# A nanobody against the nucleoid-associated protein KGZ58_08070

The surface covered by this nanobody was largely hydrophobic: a methionine-rich helix near the target's N-terminus, part of a later helix, and a C-terminal tail dotted with leucine and proline. The target was the bacterial nucleoid-associated protein KGZ58_08070, possibly just one domain of it.

Target sequence: MSMPNMQQMMKQVQKMQKQMEKVQSELELKTLTVEVGGGAVKVTANGKQQILKIEIEKDVINPDDKEMLEDLVLAGVNKAHEEASKMASEEMSKATSGLVPNIPGLDMLGM

Starting nanobody: QVQLQESGGGLVQPGGSLRLSCAASGRTFGILAMGWFRQAPGKGREFVASISPRGGSTDYTDSVKGRFTISRDNAKNTMYLQMNNLKPEDTATYYCARLSVVRYGGYLVPSFHWGQGTQVTVSS

This is the structural model for those sequences.
């Protein structure tokens, strides 16, 4: 199988990089909301994993049990980060499918 | 970030010789290709020569075959272009280029890196 020349590799890489930059910009505008504690805490994040909003039901705000509130908020933030990371990976993979350059050695790196 | 630094350009008479050097630095997760490009005034950047990361194969554009030799020294992380029997049509800014695997956020991706360029002028 013949190897693409370096000029062809340059064009393929540039095309993929442009698409990745576009997707990264779009991901900032995509959001998701996760719930923990049966809806007691809701956390909204975007595709760049920024936490945009935390909503806490009044019923779980109890000064005598601040550890429960802290645990729910922690769980919500970690879940939001995980789901946002998953969304970003899925969108990036989908958008770059078919644009992965045919470059010797790249296959060995799991591309 | 991968950084490339060219040196060795200059003004020479037709038939003369120059040796270009390209020193590389920065973090990478693998080198996929290395080479030289050139750009004459008013023209696009064109391929000149490439060398495989392990040095086993080379490629040249037709107009420089037999006159230019690409080589590398992995211990110095440096690539060279020996240019012999230079002609006025070789006048251009010469850029070294490297195709490397780098980290982009959570991804390992191929990326092209360029030096700043070094001027080669062949005139009587």
């Amino acid at each position: 199988m013949s190897m693409p020349n370096m000029q062809q590799m340059m064009k393929q890489v540039q095309k993929m990089q442009k698409q990745m930059e576009k997707v990264q910009s779009e991901l900032e505008l995509k959001t998701l909301t996760v719930e923990v504690g049966g809806g007691a805490v809701k956390v909204t994040a975007n595709g760049k994993q920024q936490i945009l909003k935390i909503e806490i039901e009044k019923d779980v705000i109890n000064p005598d049990d601040k550890e429960m509130l802290e645990d729910l908020v922690l769980a919500g933030v970690n879940k939001a980060h995980e789901e946002a990371s998953k969304m970003a990976s899925e969108e990036m993979s989908k958008a770059t499918s078919g644009l992965v350059p045919n470059i010797p050695g790249l296959d060995m790196l799991g591309m | 970030q991968v950084q490339l630094q060219e040196s060795g350009g200059g003004l020479v008479q037709p038939g003369g010789s120059l040796r270009l050097s390209c020193a590389a630095s920065g973090r990478t997760f693998g080198i996929l290709a290395m080479g030289w490009f050139r750009q004459a005034p008013g023209k696009g950047r064109e391929f000149v020569a490439s060398i495989s990361p392990r040095g086993g194969s080379t490629d040249y554009t037709d107009s420089v075959k037999g006159r230019f030799t690409i080589s590398r020294d992995n211990a110095k992380n440096t690539m060279y272009l020996q240019m012999n029997n230079l002609k006025p049509e070789d006048t251009a800014t010469y850029y070294c280029a490297r195709l490397s695997v780098v980290r982009y956020g959570g991804y390992l991706v191929p990326s092209f890196h360029w030096g700043q360029g070094t001027q080669v002028t062949v005139s009587s």

Every structure and verdict here came from computation, and no affinity was measured. Numbering ran sequentially along each chain, without an antibody scheme. Each step made replacements in the nanobody and was compared with the parent sequence, the best design up to then.

## CDR3 along the methionine-rich helix

We began with p.Tyr104Ser, which was predicted to bind as avidly as the parent sequence. Tyr104 of CDR3 had rested on target Met20, whereas serine found no steady partner. That packing seemed dispensable here, and the parent stayed.

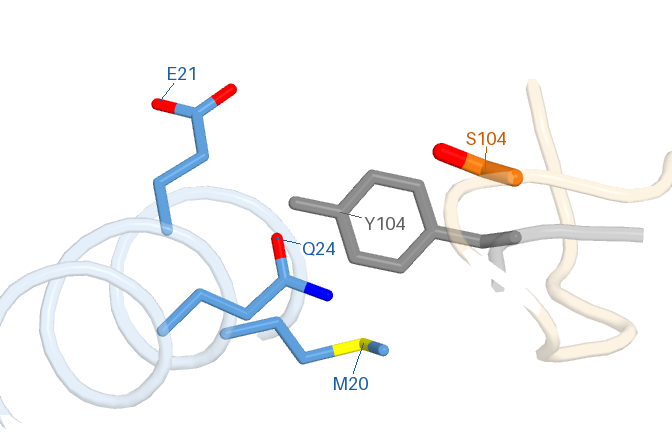
The p.Tyr104Ser replacement near target Met20, Glu21 and Gln24, with the old side chain gray, the new one orange and target residues blue. Here and below, any dashes link polar atoms that lie close in one sampled model; some don't hold up in repeat predictions, and the text doesn't count them.

With p.Arg98Leu and p.Phe112Gly, the binder was expected to bind far less avidly. Both lay in CDR3, where Arg98 had only grazed target Met6 but Phe112 had covered Met6, Met9, Met10 and Val13. No reliable pose emerged. Stripping the ring from that greasy patch was a plausible cause, though the pair was never separated.

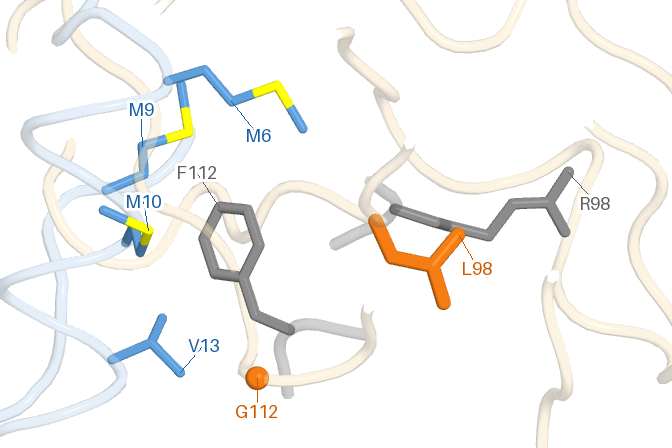
The p.Phe112Gly and p.Arg98Leu variant laid onto the earlier pose, beside target Met6, Met9, Met10 and Val13.

For p.Phe29Val, p.Met34Gln, p.Pro110Tyr and p.Phe112Val together, predicted affinity was compromised. The two CDR1 residues had scarcely met the target, but Pro110 had lain against its Val13, Pro101 and Leu106, and Phe112 against the helix. The variant could not be placed confidently, and no single replacement could be blamed.

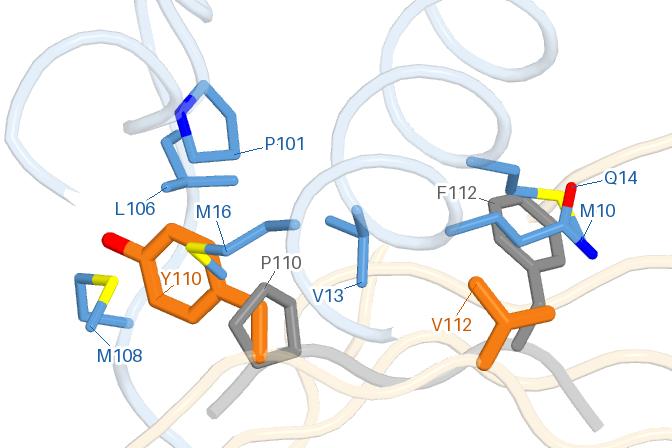
The p.Pro110Tyr and p.Phe112Val replacements among target Met10, Val13, Met16, Pro101 and Leu106.

Introduced together, p.Leu32Val, p.Arg98Asn, p.Val101Ile and p.Tyr107Phe were a setback for modelled binding. Binder Leu32 and Val101 had gripped the target's tail, while Tyr107 had touched Met20 and Met92 and hydrogen-bonded to the Ala88 backbone. With the new pose uncertain, contacts could not explain the decline.

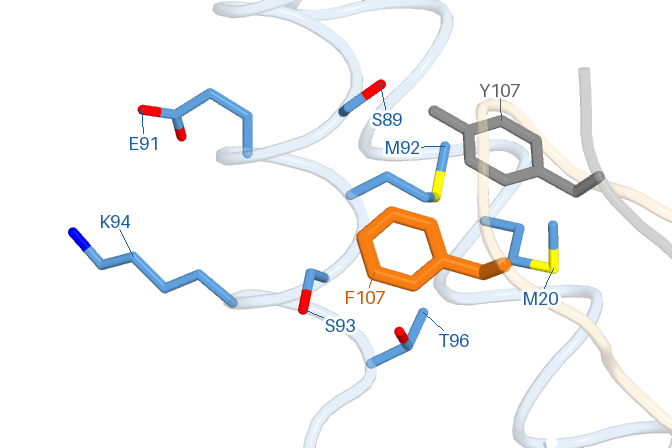
The p.Tyr107Phe replacement laid onto the earlier pose, near target Met20, Ser89 and Met92.

Given p.Tyr104Ser and p.Phe112Asp, the binder was predicted to bind much worse. Again there was no dependable pose. Since the serine alone had been neutral in this parent, suspicion fell on aspartate, whose charge would be costly to bury among the target's methionines.

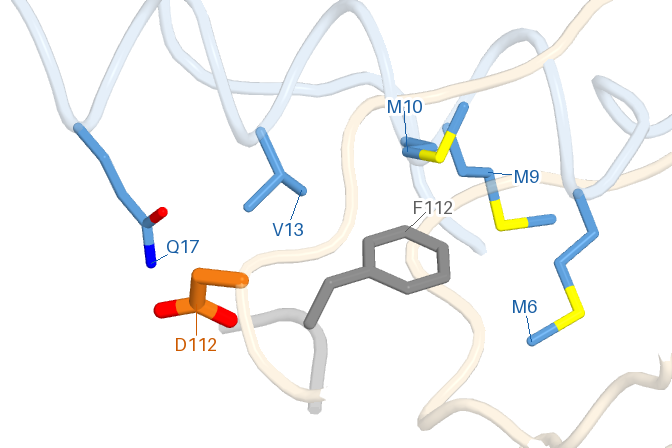
The p.Phe112Asp replacement laid onto the earlier pose, facing target Met6, Met9, Met10 and Val13.

## The helices and the tail

The binder with p.Ala33Pro, p.Ser52Ile, p.Tyr107Phe and p.Phe112Ile was computed to bind more avidly, and became the parent sequence. In CDR1, position 33 traded target Met6 for Met9 and Ile103. In CDR2, Ile52 reached the tail's Pro104, where serine had held nothing. Phe107 gave up the tyrosine's hydrogen bond and Met20 contact, lying on Ser89 and Met92, while Ile112 settled on Met10, Val13 and Gln14. Hydrophobic coverage of the tail may have helped, but the credit belonged to the set.

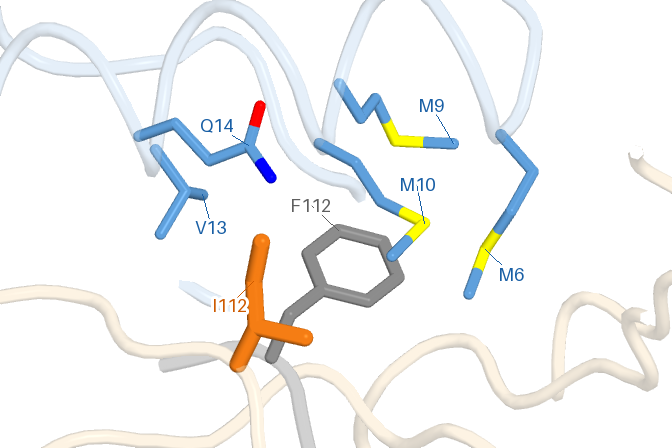
The p.Phe112Ile replacement beside target Met6, Met9, Met10, Val13 and Gln14.

With p.Ser111Asp in CDR3, the model suggested less avid binding. Aspartate kept the serine's hydrogen bond to target Gln17, but the pose shifted and binder Pro33 left Met9 and Ile103 for Met6. The added charge apparently disturbed the wider fit.

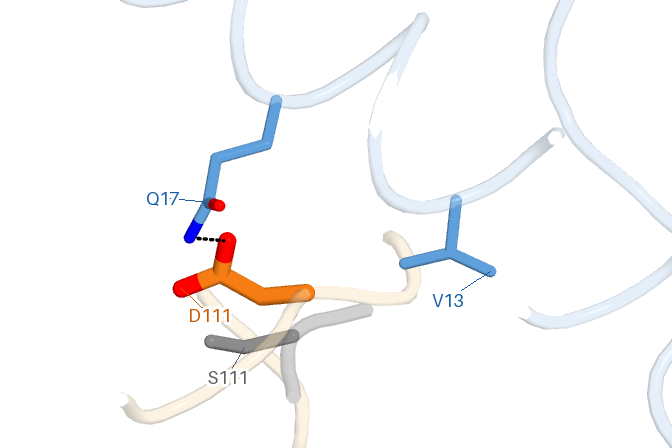
The p.Ser111Asp replacement near target Val13 and Gln17.

Predicted affinity for p.Val101Leu with p.Tyr104Ser was compromised. Val101 had touched the tail's Leu109, and Tyr104 the helix's Met20. Leucine branches differently from valine and might have fitted poorly, but without a trustworthy pose that remained a guess.

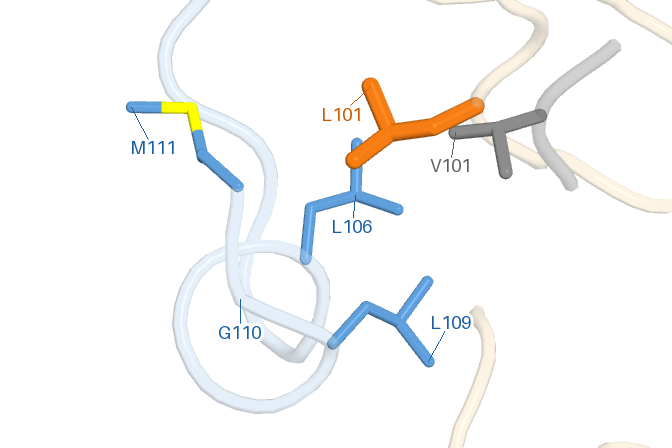
The p.Val101Leu replacement near target Leu106, Leu109 and Met111.

Introducing p.Leu32His and p.Gly35Tyr into CDR1 was neutral for computed binding, so the parent stayed. Leu32 had covered target Gly105, Leu106 and Leu109, whereas histidine merely brushed Leu109. In a shifted pose, Tyr35 reached well beyond the glycine, packing on Met6 and Met10 and hydrogen-bonding to the Pro104 backbone. Gain and loss may have cancelled.

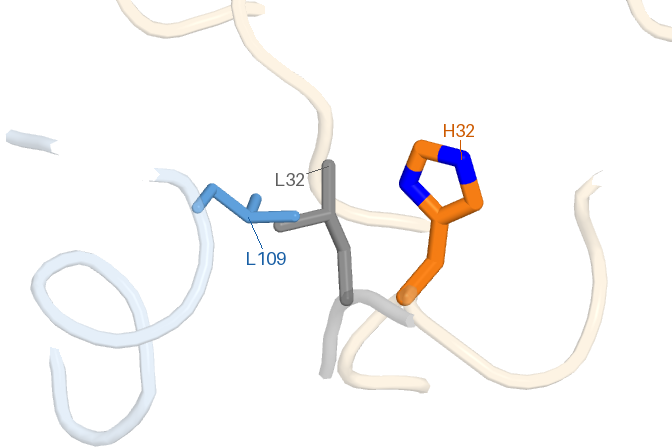
The p.Leu32His replacement near target Leu109, with the old binder laid onto the new pose.

Given the reversion p.Ala33Pro undone, that is, p.Pro33Ala, the binder was expected to bind no differently. Alanine returned to target Met6, and neighboring binder Leu32 took over Ile103. Proline remained in the parent, although it seemed unnecessary for the earlier gain.

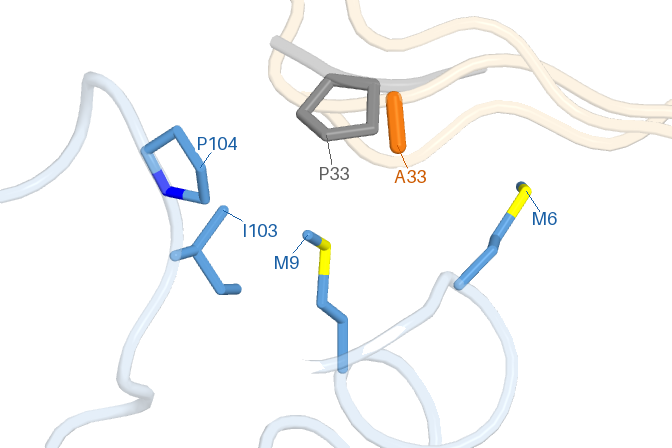
The p.Pro33Ala replacement among target Met6, Met9, Ile103 and Pro104.

## CDR3 between the helices

The binder with p.Met34Ser and p.Gly106Gln was predicted to bind more avidly, and both were carried forward. Position 34 only skimmed target Met6 before and after. Gln106 in CDR3, however, hydrogen-bonded to Ser89 on the later helix, where glycine had made no lasting contact. That bond offered a plausible explanation, although neither replacement was tried alone. Binder Ser111 meanwhile lost its bond to Gln17.

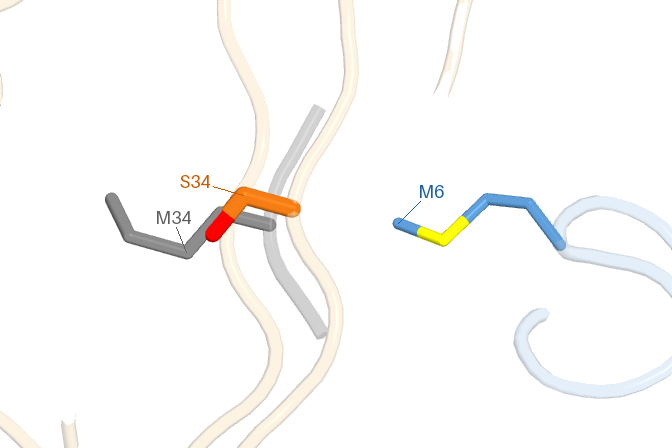
The p.Met34Ser replacement beside target Met6.

With p.Ile112Leu, the binder was expected to bind less avidly. Leucine retained target Val13 and Gln14 and gained a backbone hydrogen bond to Gln17, but let go of Met10. Elsewhere, packing on the tail's Ile103 and Leu106 was lost. Since these side chains are isomers, shape evidently mattered as well as greasiness.

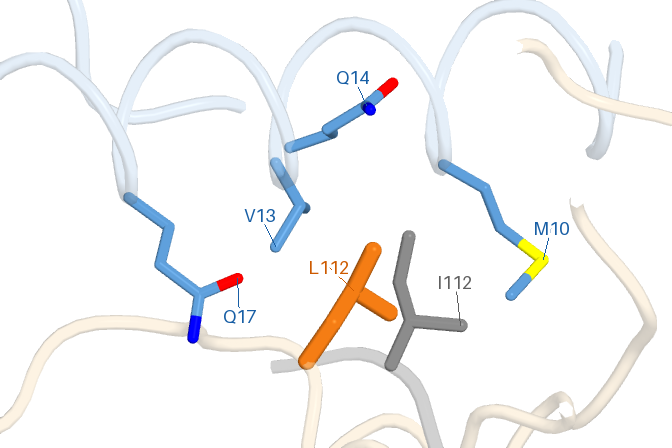
The p.Ile112Leu replacement along target Met10, Val13, Gln14 and Gln17.

For p.Tyr104Ser in this parent, predicted affinity was greatly improved, and the serine was kept. Tyrosine had leaned on target Met20 and Gln24; serine hydrogen-bonded to Gln24 through both side chain and backbone. Nearby, binder Gln106 gained bonds to Gln49 and Ser85. Removing the ring may have let the loop settle into a polar network unavailable in the first step, when position 106 was glycine.

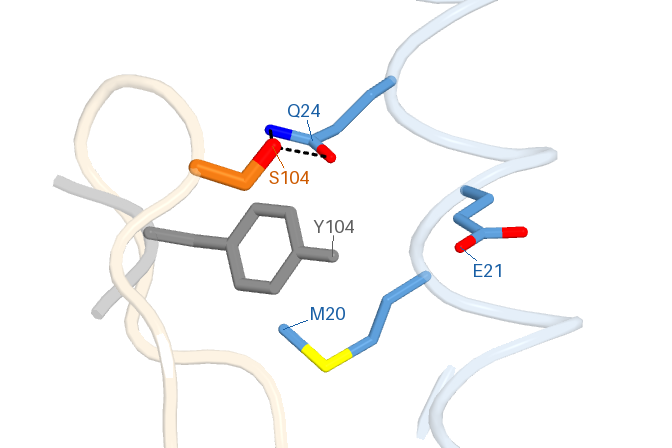
The p.Tyr104Ser replacement beside target Met20, Glu21 and Gln24.

## The hydrophobic center and its polar edge

Introduced into CDR1, p.Gly35Leu was a setback for predicted binding. Leucine packed on target Met6 and Met10, but binder Pro33 and Ile52 lost Met9, and framework Phe37 lost Met6. Bulk here seemed to rearrange neighboring contacts for no net benefit. The earlier tyrosine had been tolerated, but in another setting and with a hydrogen bond to offer.

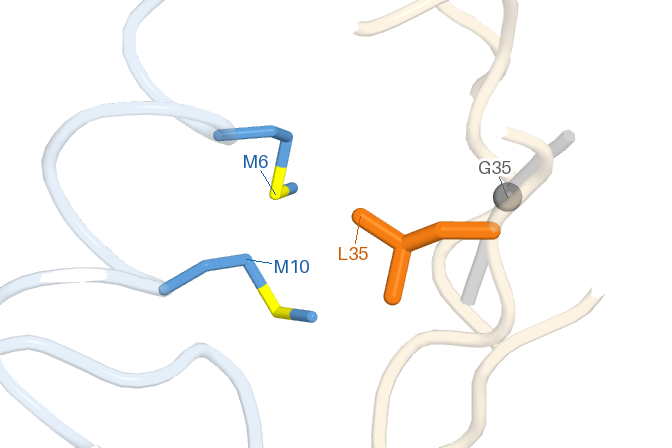
The p.Gly35Leu replacement against target Met6 and Met10.

Given p.Leu99Tyr and p.Val109Asp in CDR3, the binder was computed to bind far worse. Leu99 had bridged target Met6 and Ile103, and Val109 had lain on Gln17 and Met20. No convincing pose remained. Crowding at the first site, charge at the second, or both could have been responsible.

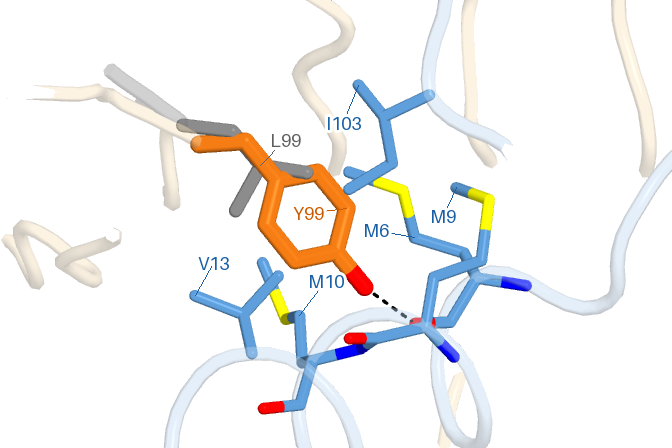
The p.Leu99Tyr replacement among target Met6, Met9, Met10, Val13 and Ile103.

The binder with p.Gln106His was predicted to bind less avidly. Glutamine had hydrogen-bonded to target Gln49, Ser85 and Ser89, whereas histidine held only Gln49. The rigid ring presumably could not match the reach of a flexible amide that both donates and accepts hydrogen bonds.

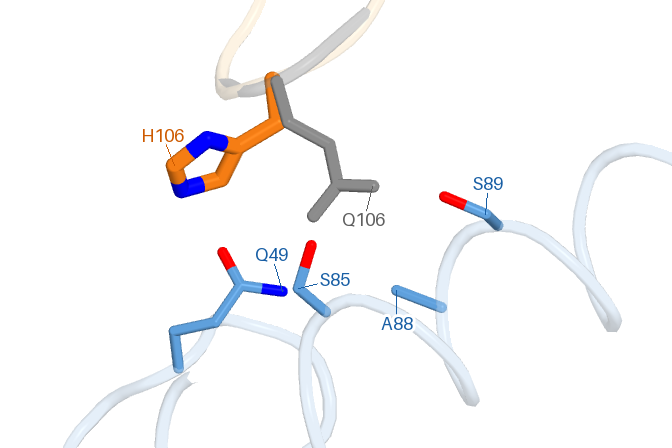
The p.Gln106His replacement near target Gln49, Ser85, Ala88 and Ser89.

## What the target wanted

The best design carried p.Ala33Pro, p.Met34Ser, p.Ser52Ile, p.Tyr104Ser, p.Gly106Gln, p.Tyr107Phe and p.Phe112Ile. Its modelled interface was confident, and its predicted binding far surpassed that of the start.

Final nanobody: QVQLQESGGGLVQPGGSLRLSCAASGRTFGILPSGWFRQAPGKGREFVASIIPRGGSTDYTDSVKGRFTISRDNAKNTMYLQMNNLKPEDTATYYCARLSVVRSGQFLVPSIHWGQGTQVTVSS

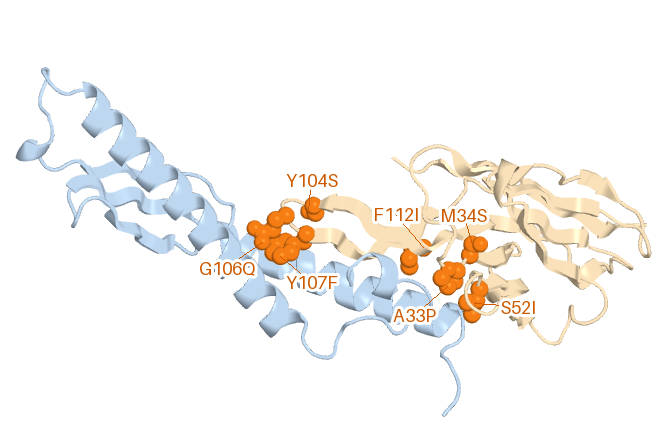
The final complex, with the target pale blue, the binder pale orange and side chains differing from the start as orange spheres.

The predictions favored a well-fitted hydrophobic face along the methionine-rich helix, supplied by binder Leu99, Val109, Pro110 and Ile112 with framework Phe37, Phe47 and Trp114. At 112, isoleucine was preferred to leucine. Binder Ile31, Leu32, Ile52 and Val101 covered the tail, where Arg54 also paired with target Asp107, and Phe107 lay between the helices. Position 33 accepted proline or alanine.

At the polar edge, the predictions favored a small serine at binder 104 facing target Gln24, in company with a flexible glutamine at 106 reaching Gln49, Ser85 and Ser89. They argued against histidine at 106, leucine at 35 and aspartate at 111. From combined replacements, they also cautioned against aspartate at 109 or 112 and against removing the side chain at 112.